Sequence changes in a 63-residue minibinder against Gelidibacter nicotinate-nucleotide adenylyltransferase

The target is nicotinate-nucleotide adenylyltransferase from Gelidibacter, and the sequence used here may be one domain of it.

Target sequence: MKAMLIGLSILGFTNLSSAQNLKHNVSYVHMDEIVVSPMKNVSYYNSVYNPYASKEVIMLESDVSNYDVSNSKIFDNTIETYKVWFENTEGSILAVYNKDGELINSVEKFEHARLPESVRLTLKNTYPDWTLNSTVYRVNYFKGIDVKKVYNIQLKRDREKVNLKIDCQGVILRSSD

Starting binder sequence: MKIRELIIENGGSDSLMSRYLDYVNLLYEMYENKKFDEEEAEEVIEELEELADEIFEEEEEEE

The predicted pose of the binder on its target:
Amino acid sequence: MKAMLIGLSILGFTNLSSAQNLKHNVSYVHMDEIVVSPMKNVSYYNSVYNPYASKEVIMLESDVSNYDVSNSKIFDNTIETYKVWFENTEGSILAVYNKDGELINSVEKFEHARLPESVRLTLKNTYPDWTLNSTVYRVNYFKGIDVKKVYNIQLKRDREKVNLKIDCQGVILRSSD
Amino acid sequence: MKIRELIIENGGSDSLMSRYLDYVNLLYEMYENKKFDEEEAEEVIEELEELADEIFEEEEEEE
């Protein structure tokens, strides 16, 4: 059954514009490479995309979106899920794919994060005498759930530290005091 | 840029990764059964974040 369906697809493909009467195997390989492959896991990419994030964030998320589990060195039809660690100089993404290559979940952690203006304004208005000590950008994606994007921020004043969790709209979600 | 594929031993019991995946599977089951309570899902997502932080810490210490 599988071989018959594959054969029909191949014949239909070569019959398309094969005025050259090319040998089937060669034509199919070249046409596949010429056709722009659709972006994988588009729902993930659209959900996590943040135009204010650094290029390192956006590029790593693109890599997660386009990852092909069939190219895994451990690819096996008996494996239910694939766990892939992506990292660059700014941070890391842990991604969990099902056997069909759909991204089920990912968690991201990026240090030295650039803050959106909304977040910067909240800090200036709420903590004007504090200095920024560290910033971490976190994204938690789960298929079918609204993505969670937060900034973990540590402020410092003299010997005091405050840890904040702030969303992309500048709303303080949690404060350590 | 580095990409590493992580192999799961069957049913590892107490590893950070195994516990992380248990929560992923829990949420995935809730999603497929359409029994989502936003507050309950948020709590599970927070657990995922905490476990992921511990996993990130282990990976950084390995150098």
């Amino acid at each position: 059954m599988k071989a018959m369906l594959i054969g029909l697809s191949i014949l239909g493909f070569t019959n398309l514009s094969s005025a050259q009467n090319l040998k089937h195997n060669v034509s199919y390989v070249h046409m596949d490479e010429i056709v722009v492959s659709p972006m994988k896991n588009v729902s993930y990419y659209n959900s996590v995309y943040n135009p204010y994030a650094s290029k390192e964030v956006i590029m790593l998320e693109s890599d997660v979106s386009n990852y092909d589990v069939s190219n895994s060195k451990i690819f096996d039809n008996t494996i239910e899920t694939y766990k892939v660690w992506f990292e660059n100089t700014e941070g890391s993404i842990l991604a969990v794919y099902n056997k069909d290559g759909e991204l089920i979940n990912s968690v991201e952690k990026f240090e030295h994060a650039r803050l959106p203006e909304s977040v910067r304004l909240t800090l200036k208005n709420t903590y004007p005498d504090w200095t920024l000590n560290s910033t971490v950008y976190r994204v938690n994606y789960f298929k079918g759930i609204d993505v969670k994007k937060v900034y973990n921020i540590q402020l410092k004043r003299d010997r005091e530290k405050v840890n904040l969790k702030i969303d992309c709209q500048g709303v303080i979600l949690r404060s350590s005091d | 840029m580095k990409i590493r594929e992580l192999i799961i031993e069957n049913g590892g019991s107490d590893s950070l990764m195994s516990r992380y995946l248990d929560y992923v599977n829990l949420l995935y089951e809730m999603y497929e059964n359409k029994k989502f309570d936003e507050e309950e899902a948020e709590e599970v997502i927070e657990e995922l974040e905490e476990l992921a932080d511990e996993i990130f810490e282990e990976e950084e210490e390995e150098e």

All structures and binding outcomes described below are computed, not measured in the laboratory.

With Leu6 to Ala applied to the starting binder, binding to the target is predicted to be maintained. Leu6 lies in the loop after the binder's first strand, where its backbone hydrogen-bonds to the backbone of target Lys83 and its side chain rests against the same lysine. Ala6 keeps the backbone bond and gives up the side-chain packing, which suggests that the leucine side chain adds little here. The starting binder remains the running best.

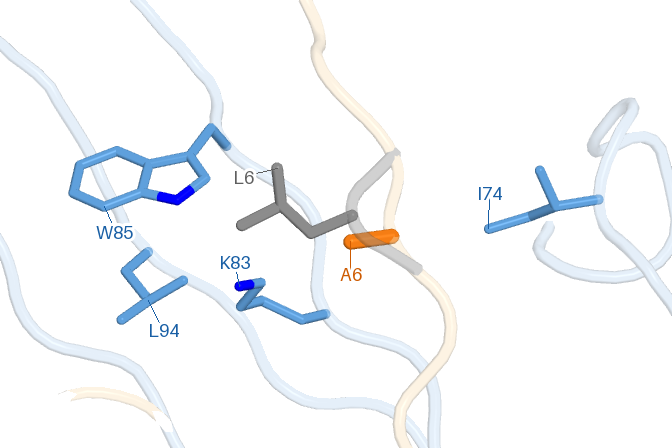
Close-up of binder Leu6 to Ala, with the old side chain in gray, the new one in orange, and target residues including Ile74, Lys83, Trp85 and Leu94 in blue. The close-ups each come from a single predicted structure, whose polar contacts are dashed; the description keeps to bonds found in a majority of the models.

It is Glu5 to Leu together with Glu57 to Asp that is being evaluated, and the resulting binder is predicted to be a looser binder of the target than the running best. Glu5, on the first strand, hydrogen-bonds to target Tyr67 and Ser72 and to the backbone of Lys73. Glu57, on the second helix, only grazes Lys109. The variant has no reliable modelled placement, so its new contacts cannot be read. Leucine cannot replace the hydrogen bonds of Glu5, a likely contributor to the loss, though the two changes are not separated. The starting binder is kept.

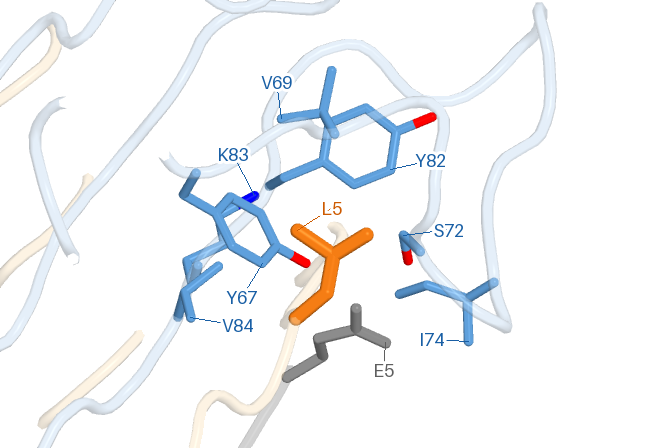
Close-up of binder Glu5 to Leu, with the variant laid onto the earlier design's pose, near target Tyr67, Ser72, Ile74 and Lys83.

Computationally, the binder carrying Tyr20 to Leu and Val24 to Ile is expected to bind comparably to the running best. Both positions are on the first helix. Tyr20 packs on target Leu94 and Val107 and hydrogen-bonds to Asn105, and Val24 also packs on Asn105. In the variant, Leu20 makes only slight contact with Phe142 and Ile24 has no lasting contact. The binder sits differently on the target, and the contacts listed do not explain why the prediction holds level. The starting binder stays in place.

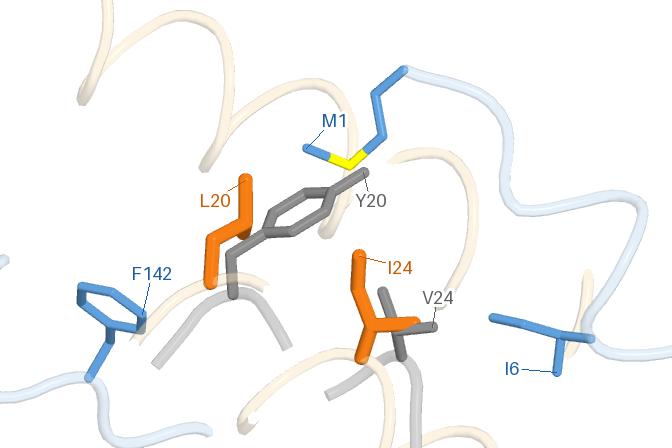
Close-up of binder Tyr20 to Leu and Val24 to Ile, with the old binder laid onto the new pose, near target Met1, Ile6 and Phe142.

After Leu48 to Asp, the binder is predicted to show a large loss in affinity relative to the running best. Leu48 is on the second helix and makes only light contact with target Asn105 and Asn140. The variant has no dependable modelled pose. Since so little direct contact is at stake, the likelier harm is that a negative charge replaces a greasy side chain at a partly buried spot. The change is not carried forward.

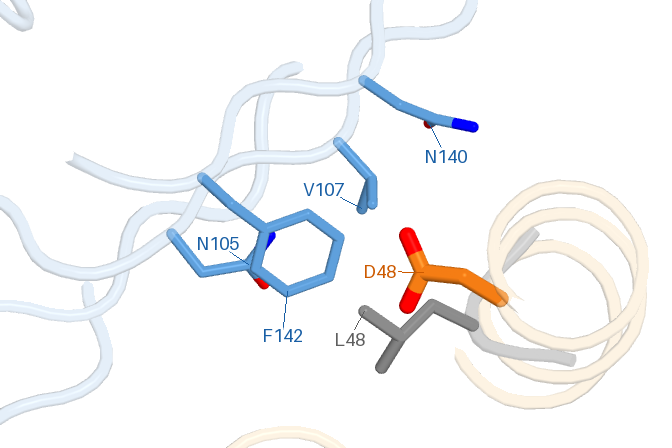
Close-up of binder Leu48 to Asp, near target Asn105, Val107, Asn140 and Phe142.

Assessed next are Tyr31 to Ile and Phe36 to Gln; the binder is predicted to perform like the running best. Tyr31, on the first helix, packs on target Lys143 and Gly144, while Phe36, in the loop between the helices, packs on Ile145. Ile31 turns to Phe142 and Ile145, Gln36 has no lasting contact, and Val24 gains packing on Phe142. The new hydrophobic contacts may offset the lost ones. The starting binder remains the reference.

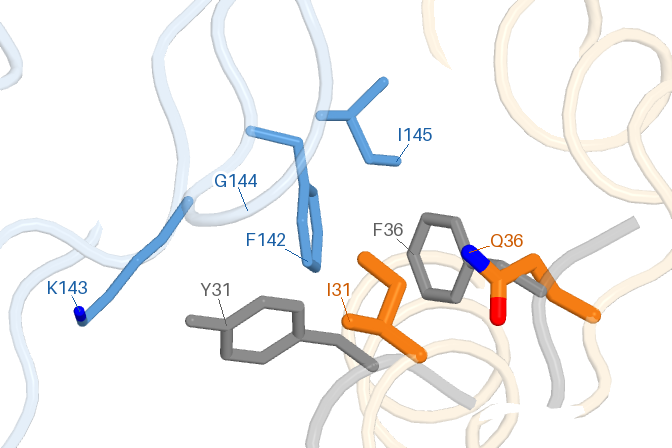
Close-up of binder Tyr31 to Ile and Phe36 to Gln, near target Phe142, Lys143, Gly144 and Ile145.

Binding-wise, the variant combining Ile3 to Glu and Tyr31 to His is predicted to be impaired. Ile3, on the first strand, packs on target Phe86, and Tyr31 packs on Lys143 and Gly144. Neither new side chain can be placed with confidence. Putting a charged glutamate where isoleucine meets an aromatic ring is a plausible cause, but the histidine change comes with it and the pair cannot be divided. The starting binder is retained.

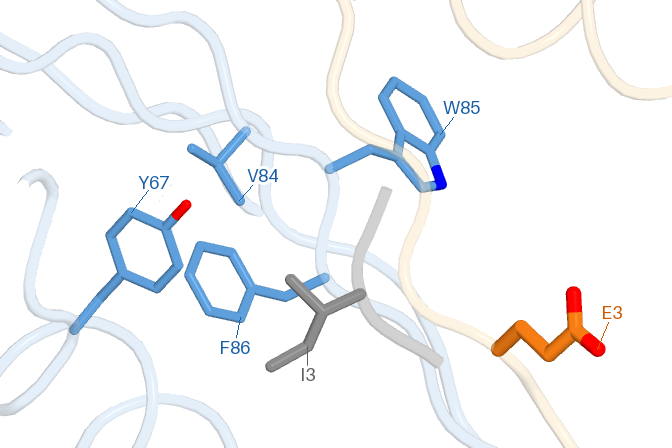
Close-up of binder Ile3 to Glu, with the variant laid onto the earlier design's pose, near target Tyr67, Val84, Trp85 and Phe86.

With Glu5 to Asp and Phe56 to Trp applied, binding to the target is predicted to be reduced. Asp5 loses the hydrogen bonds that Glu5 makes to Tyr67, Ser72 and the backbone of Lys73, and only brushes Tyr67 and Val84. Phe56, on the second helix, packs on target Trp85, Ser92, Val107, Glu108 and Lys109; Trp56 keeps much of that surface and adds Ile93 and Leu94. Aspartate has the same charge as glutamate but a shorter reach, which may account for part of the loss. The running best does not change.

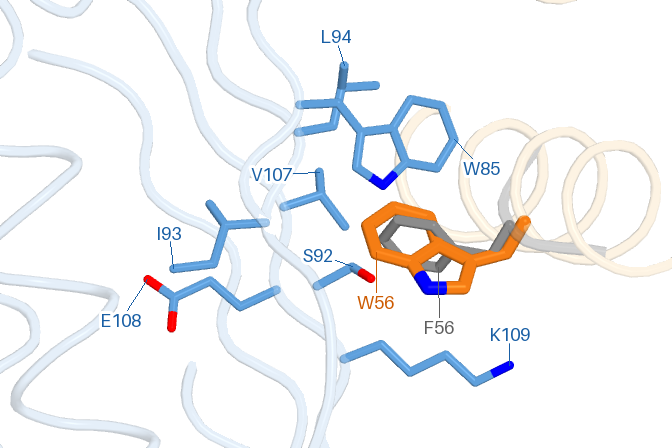
Close-up of binder Phe56 to Trp, near target Trp85, Ser92, Leu94, Val107 and Lys109.

It is Gly11 to Trp with Phe56 to Ala that is being evaluated, and the resulting binder is predicted to be a tighter binder of the target than the running best. Residue 11, in the loop before the first helix, has no lasting target contact before or after. Ala56 keeps only the packing on target Trp85. The binder shifts: Met17 now packs on Lys83, Tyr20 on Asn105 and Val24 on Phe142, while Glu5 loses Tyr67, Tyr31 loses Gly144 and Phe36 loses Ile145. A smaller side chain at 56 may let the first helix settle better, but the share owed to either change is unknown. Both changes are carried forward in the new running best.

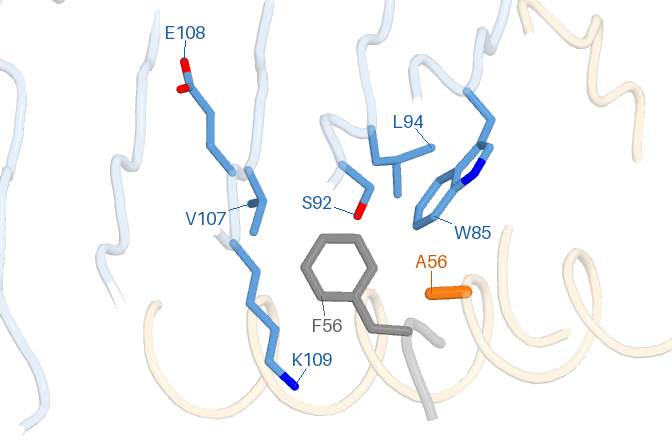
Close-up of binder Phe56 to Ala, near target Trp85, Ser92, Leu94, Val107 and Lys109.

Computationally, the binder carrying Ile7 to Leu and Ile8 to Glu is expected to bind comparably to the running best. Both residues lie in the loop after the first strand. Ile7 lightly touches target Ile74 and Lys83, and Leu7 packs on Ile74 more fully. Ile8 packs on Lys83, whereas Glu8 has no lasting contact. With a small shift, Ile3 gains Tyr67 and Glu59 loses Trp85. These gains and losses may roughly cancel. The running best is unchanged.

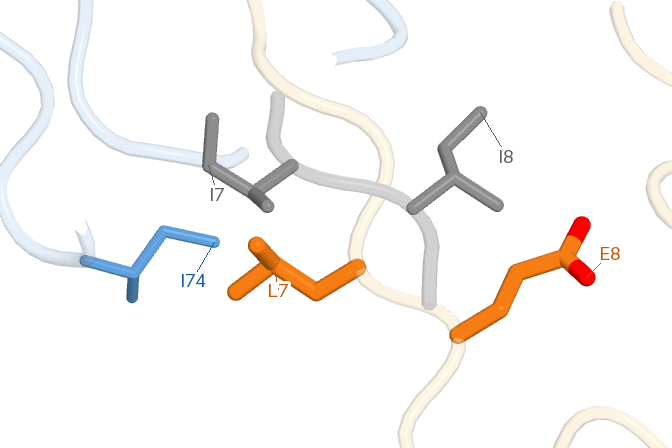
Close-up of binder Ile7 to Leu and Ile8 to Glu, with the old binder laid onto the new pose, near target Ile74.

After Glu46 to Trp and Asp53 to Trp, the binder is predicted to show a large loss in affinity relative to the running best. Both positions are on the second helix. Glu46 forms a salt bridge with target Arg174, and Asp53 forms salt bridges with Lys109 and Arg138. Tryptophan carries no charge to pair with these basic residues, and the variant has no trustworthy modelled pose. Losing the charge pairs is the likely reason, without a way to weigh one position against the other. Neither change is kept.

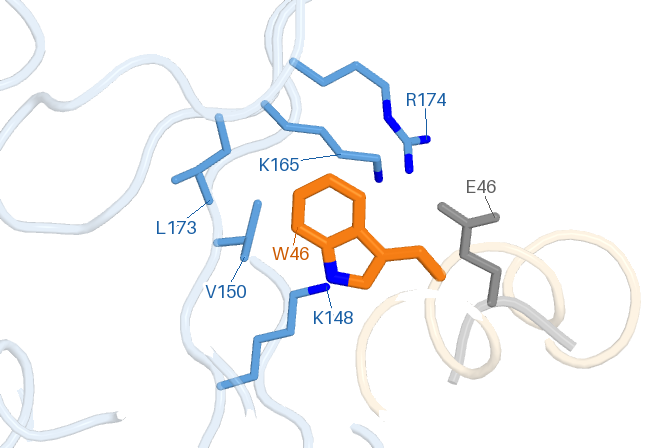
Close-up of binder Glu46 to Trp, with the variant laid onto the earlier design's pose, near target Lys148, Lys165 and Arg174.

Assessed here are Leu21 to Gly and Tyr31 to Trp; the binder is predicted to underperform the running best. Leu21, on the first helix, packs on target Val96, while Gly21 merely touches Lys83. Trp31 packs on Ile145 as Tyr31 does. The pose shifts, Tyr20 and Val24 pick up Val96, and Tyr28 loses its hydrogen bonds to the backbones of Ile104 and Lys143 and its packing on Ile145. Glycine removes a hydrophobic side chain and tends to loosen helices, a probable but unisolated cause. The running best stands.

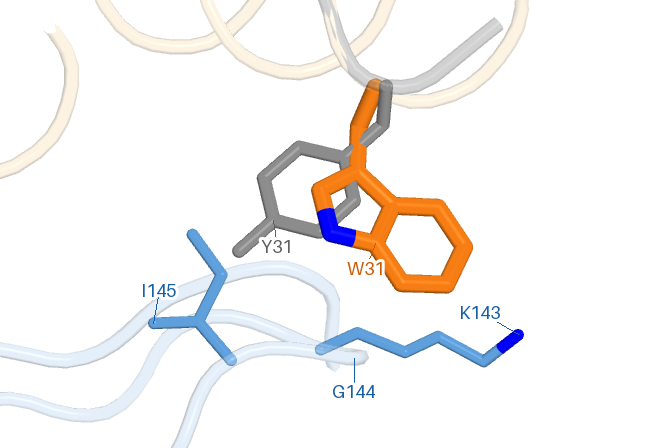
Close-up of binder Tyr31 to Trp, with the old binder laid onto the new pose, near target Lys143, Gly144 and Ile145.

Binding-wise, the variant with Lys2 to Gly and Glu46 to Arg is predicted to be severely impaired. Lys2, at the start of the first strand, lightly touches target Glu87, and Gly2 has no lasting contact. Glu46 gives up its salt bridge with Arg174, and Arg46 instead packs beside that residue with like charge. Elsewhere, Tyr20 loses Asn105, Glu49 loses its salt bridge with Arg138, and Glu59 loses Trp85. Reversing the charge at 46 probably hurts, although the glycine may contribute. The running best is retained.

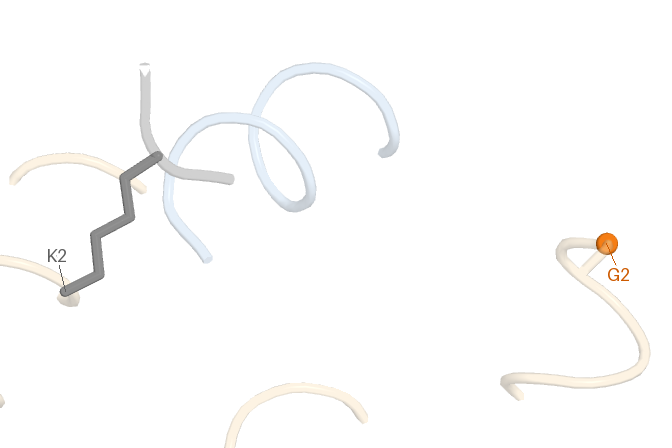
Close-up of binder Lys2 to Gly, with the old binder laid onto the new pose; no target residue is close enough to be drawn.

With Met17 to Leu applied, binding to the target is predicted to be greatly reduced. Met17 is on the first helix and packs on target Lys83, and Leu17 does the same. The differences lie around it: the pose shifts, Tyr20 loses Asn105, Val24 loses Phe142, and Tyr28 loses its hydrogen bond to the backbone of Ile104, while Tyr31 gains Gly144. The contact at 17 itself does not explain so large a drop; the change in side-chain shape may disturb how the helix sits. Met17 is kept.

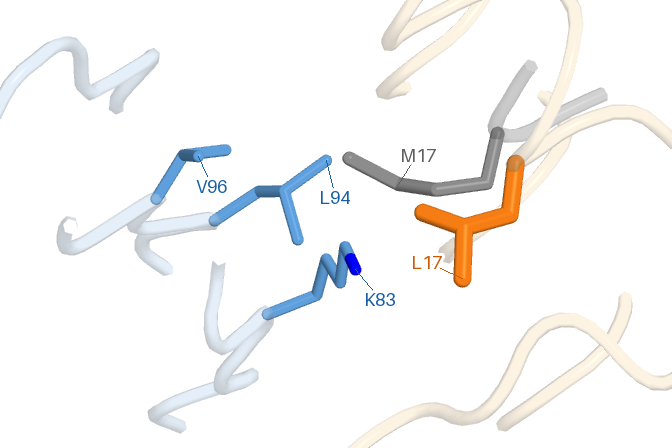
Close-up of binder Met17 to Leu, near target Lys83, Leu94 and Val96.

It is Ile45 to Arg that is being evaluated, and the resulting binder is predicted to be a tighter binder of the target than the running best. Ile45, on the second helix, packs on target Asn140 and Phe142. Arg45 keeps Asn140, exchanges Phe142 for Lys148, and Glu59 loses its packing on Trp85. A long polar side chain may suit the polar surroundings of Asn140 better than isoleucine, even with a lysine nearby. This single change joins the running best.

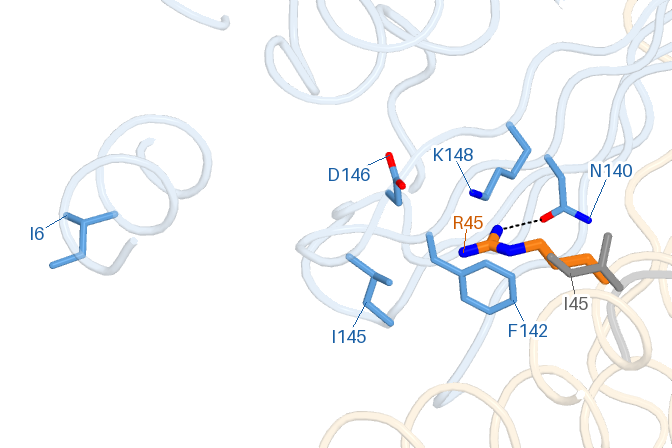
Close-up of binder Ile45 to Arg, near target Asn140, Phe142, Ile145, Asp146 and Lys148.

Computationally, the binder carrying Leu6 to Tyr and Glu46 to Lys is expected to bind far less favorably than the running best. Leu6 packs on target Tyr67, and Tyr6 moves to Trp85. Glu46 holds salt bridges with Lys165 and Arg174, and Lys46 has no lasting contact. Ile8 gains Lys83, but Arg45 loses Asn140 and Glu49 loses Arg138. A positive charge facing a basic patch is a likely part of the problem, though the tyrosine cannot be excluded. The running best is unaltered.

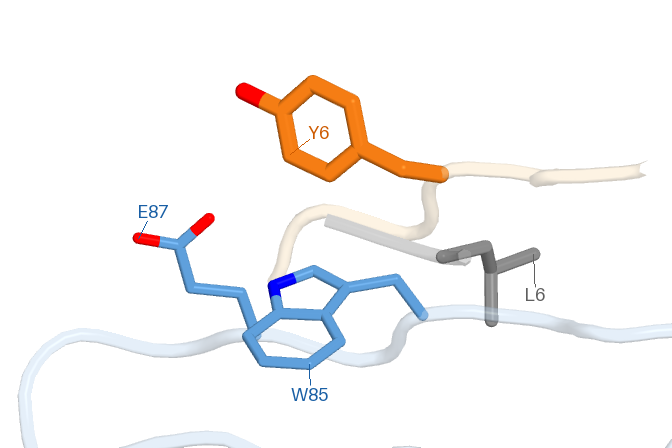
Close-up of binder Leu6 to Tyr, with the old binder laid onto the new pose, near target Trp85 and Glu87.

After Met1 to Val and Tyr31 to His, the binder is predicted to show a gain in affinity over the running best. Met1, at the chain start, packs on target Leu60 and Asn88, whereas Val1 touches Leu60, Asp63, Glu87 and Asn88 only lightly. His31 packs on Ile145 just as Tyr31 does. Nearby, Glu5 gains Ile74 and Tyr20 gains Val96, while Glu38 comes close to the like-charged Asp146. The contacts at the changed positions do not explain the gain, and neither change can be credited alone. Both are carried forward.

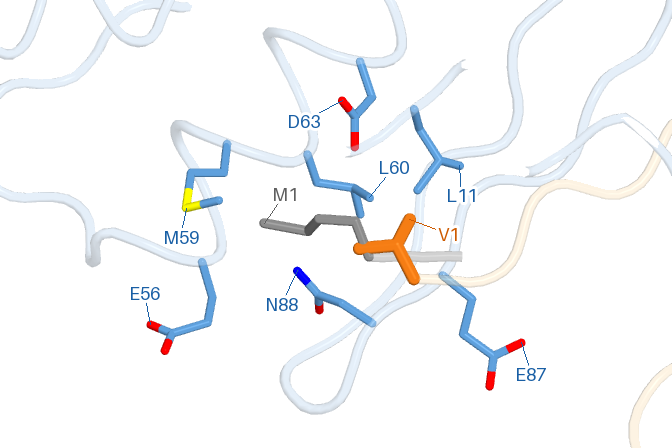
Close-up of binder Met1 to Val, near target Leu60, Asp63, Glu87 and Asn88.

Assessed now are Leu6 to Phe and Leu48 to Ile; the binder is predicted to underperform the running best. Phe6 keeps the backbone hydrogen bond and the packing on target Lys83 but loses Trp85. Ile48 packs on Phe142 as Leu48 does. Ile8 gains a backbone hydrogen bond with Thr81 and packing on Thr81 and Tyr82, while Met17 loses Leu94, Tyr20 loses Val96 and Leu21 loses Lys83. The bulkier ring at 6 may push the first helix off its hydrophobic contacts, but the isoleucine could also matter. The running best is kept.

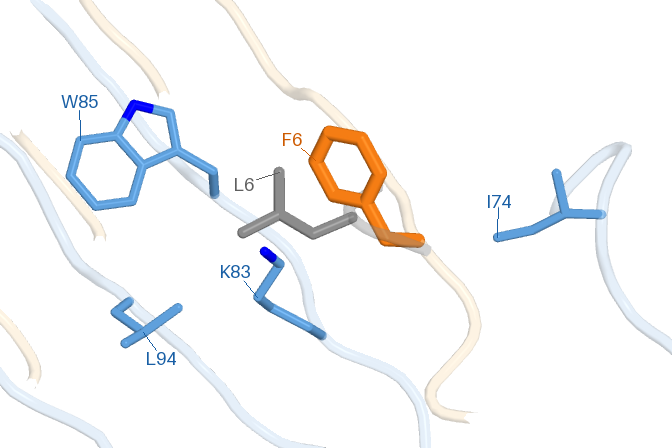
Close-up of binder Leu6 to Phe, near target Ile74, Lys83, Trp85 and Leu94.

Binding-wise, the Tyr20 to Phe variant is predicted to be severely impaired. Tyr20 packs on target Leu94, Val96, Asn105 and Val107 and hydrogen-bonds to Asn105. Phenylalanine lacks only the hydroxyl group, yet Phe20 just grazes Phe142 and the whole binder adopts a different pose. Losing the hydrogen bond to Asn105 is the likely trigger in this background; in the starting binder, the same loss through leucine, paired with a change at 24, is predicted to cost nothing. The change is not adopted.

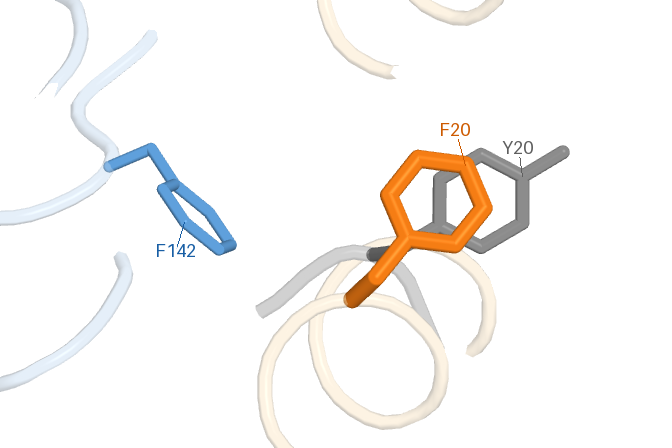
Close-up of binder Tyr20 to Phe, with the old binder laid onto the new pose, near target Phe142.

The overall best is therefore the binder carrying Met1 to Val, Gly11 to Trp, Tyr31 to His, Ile45 to Arg and Phe56 to Ala. It is predicted to bind far better than the starting binder, and its modelled interface is confident.

Final binder sequence: VKIRELIIENWGSDSLMSRYLDYVNLLYEMHENKKFDEEEAEEVREELEELADEIAEEEEEEE

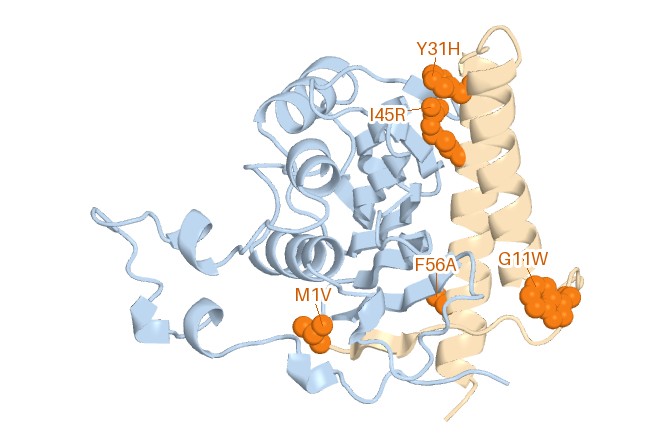
The whole final complex, with the target in pale blue, the binder in pale orange, and the side chains that differ from the start as orange spheres.

Taken together, the predictions favor a binder that meets this target with three kinds of surface. The first strand pairs its backbone with target Lys83, Trp85 and Glu87. Along it, position 3 appears to want a hydrophobic side chain against Phe86, and position 5 a glutamate long enough to reach Ser72; both replacements tried at 5 are predicted to weaken binding, though always beside another change. Position 6 tolerates alanine, while the larger aromatics appear only in weaker combinations.

The first helix needs a hydrophobic face toward Lys83, Leu94, Val96 and Phe142. Met17 is best left alone, and Leu21 probably so. Tyr20, with both a ring and a hydroxyl group, is favored in the later background, although the starting binder tolerates its loss. Position 31 is more permissive, and histidine is acceptable there in the best design.

The second helix calls for acidic side chains facing the target's basic residues: Glu46 toward Lys165 and Arg174, and Asp53 toward Lys109 and Arg138. Every replacement of Glu46, whether aromatic or basic, falls in a much weaker combination. Leu48 should stay hydrophobic, Arg45 suits the polar edge near Asn140, and a small residue at 56 is compatible with the best pose. What the predictions advise against is charge in the greasy contacts, loss or reversal of the acidic charges, and the assumption that a conservative swap is harmless, since Met17 to Leu and Tyr20 to Phe are both predicted to be very costly.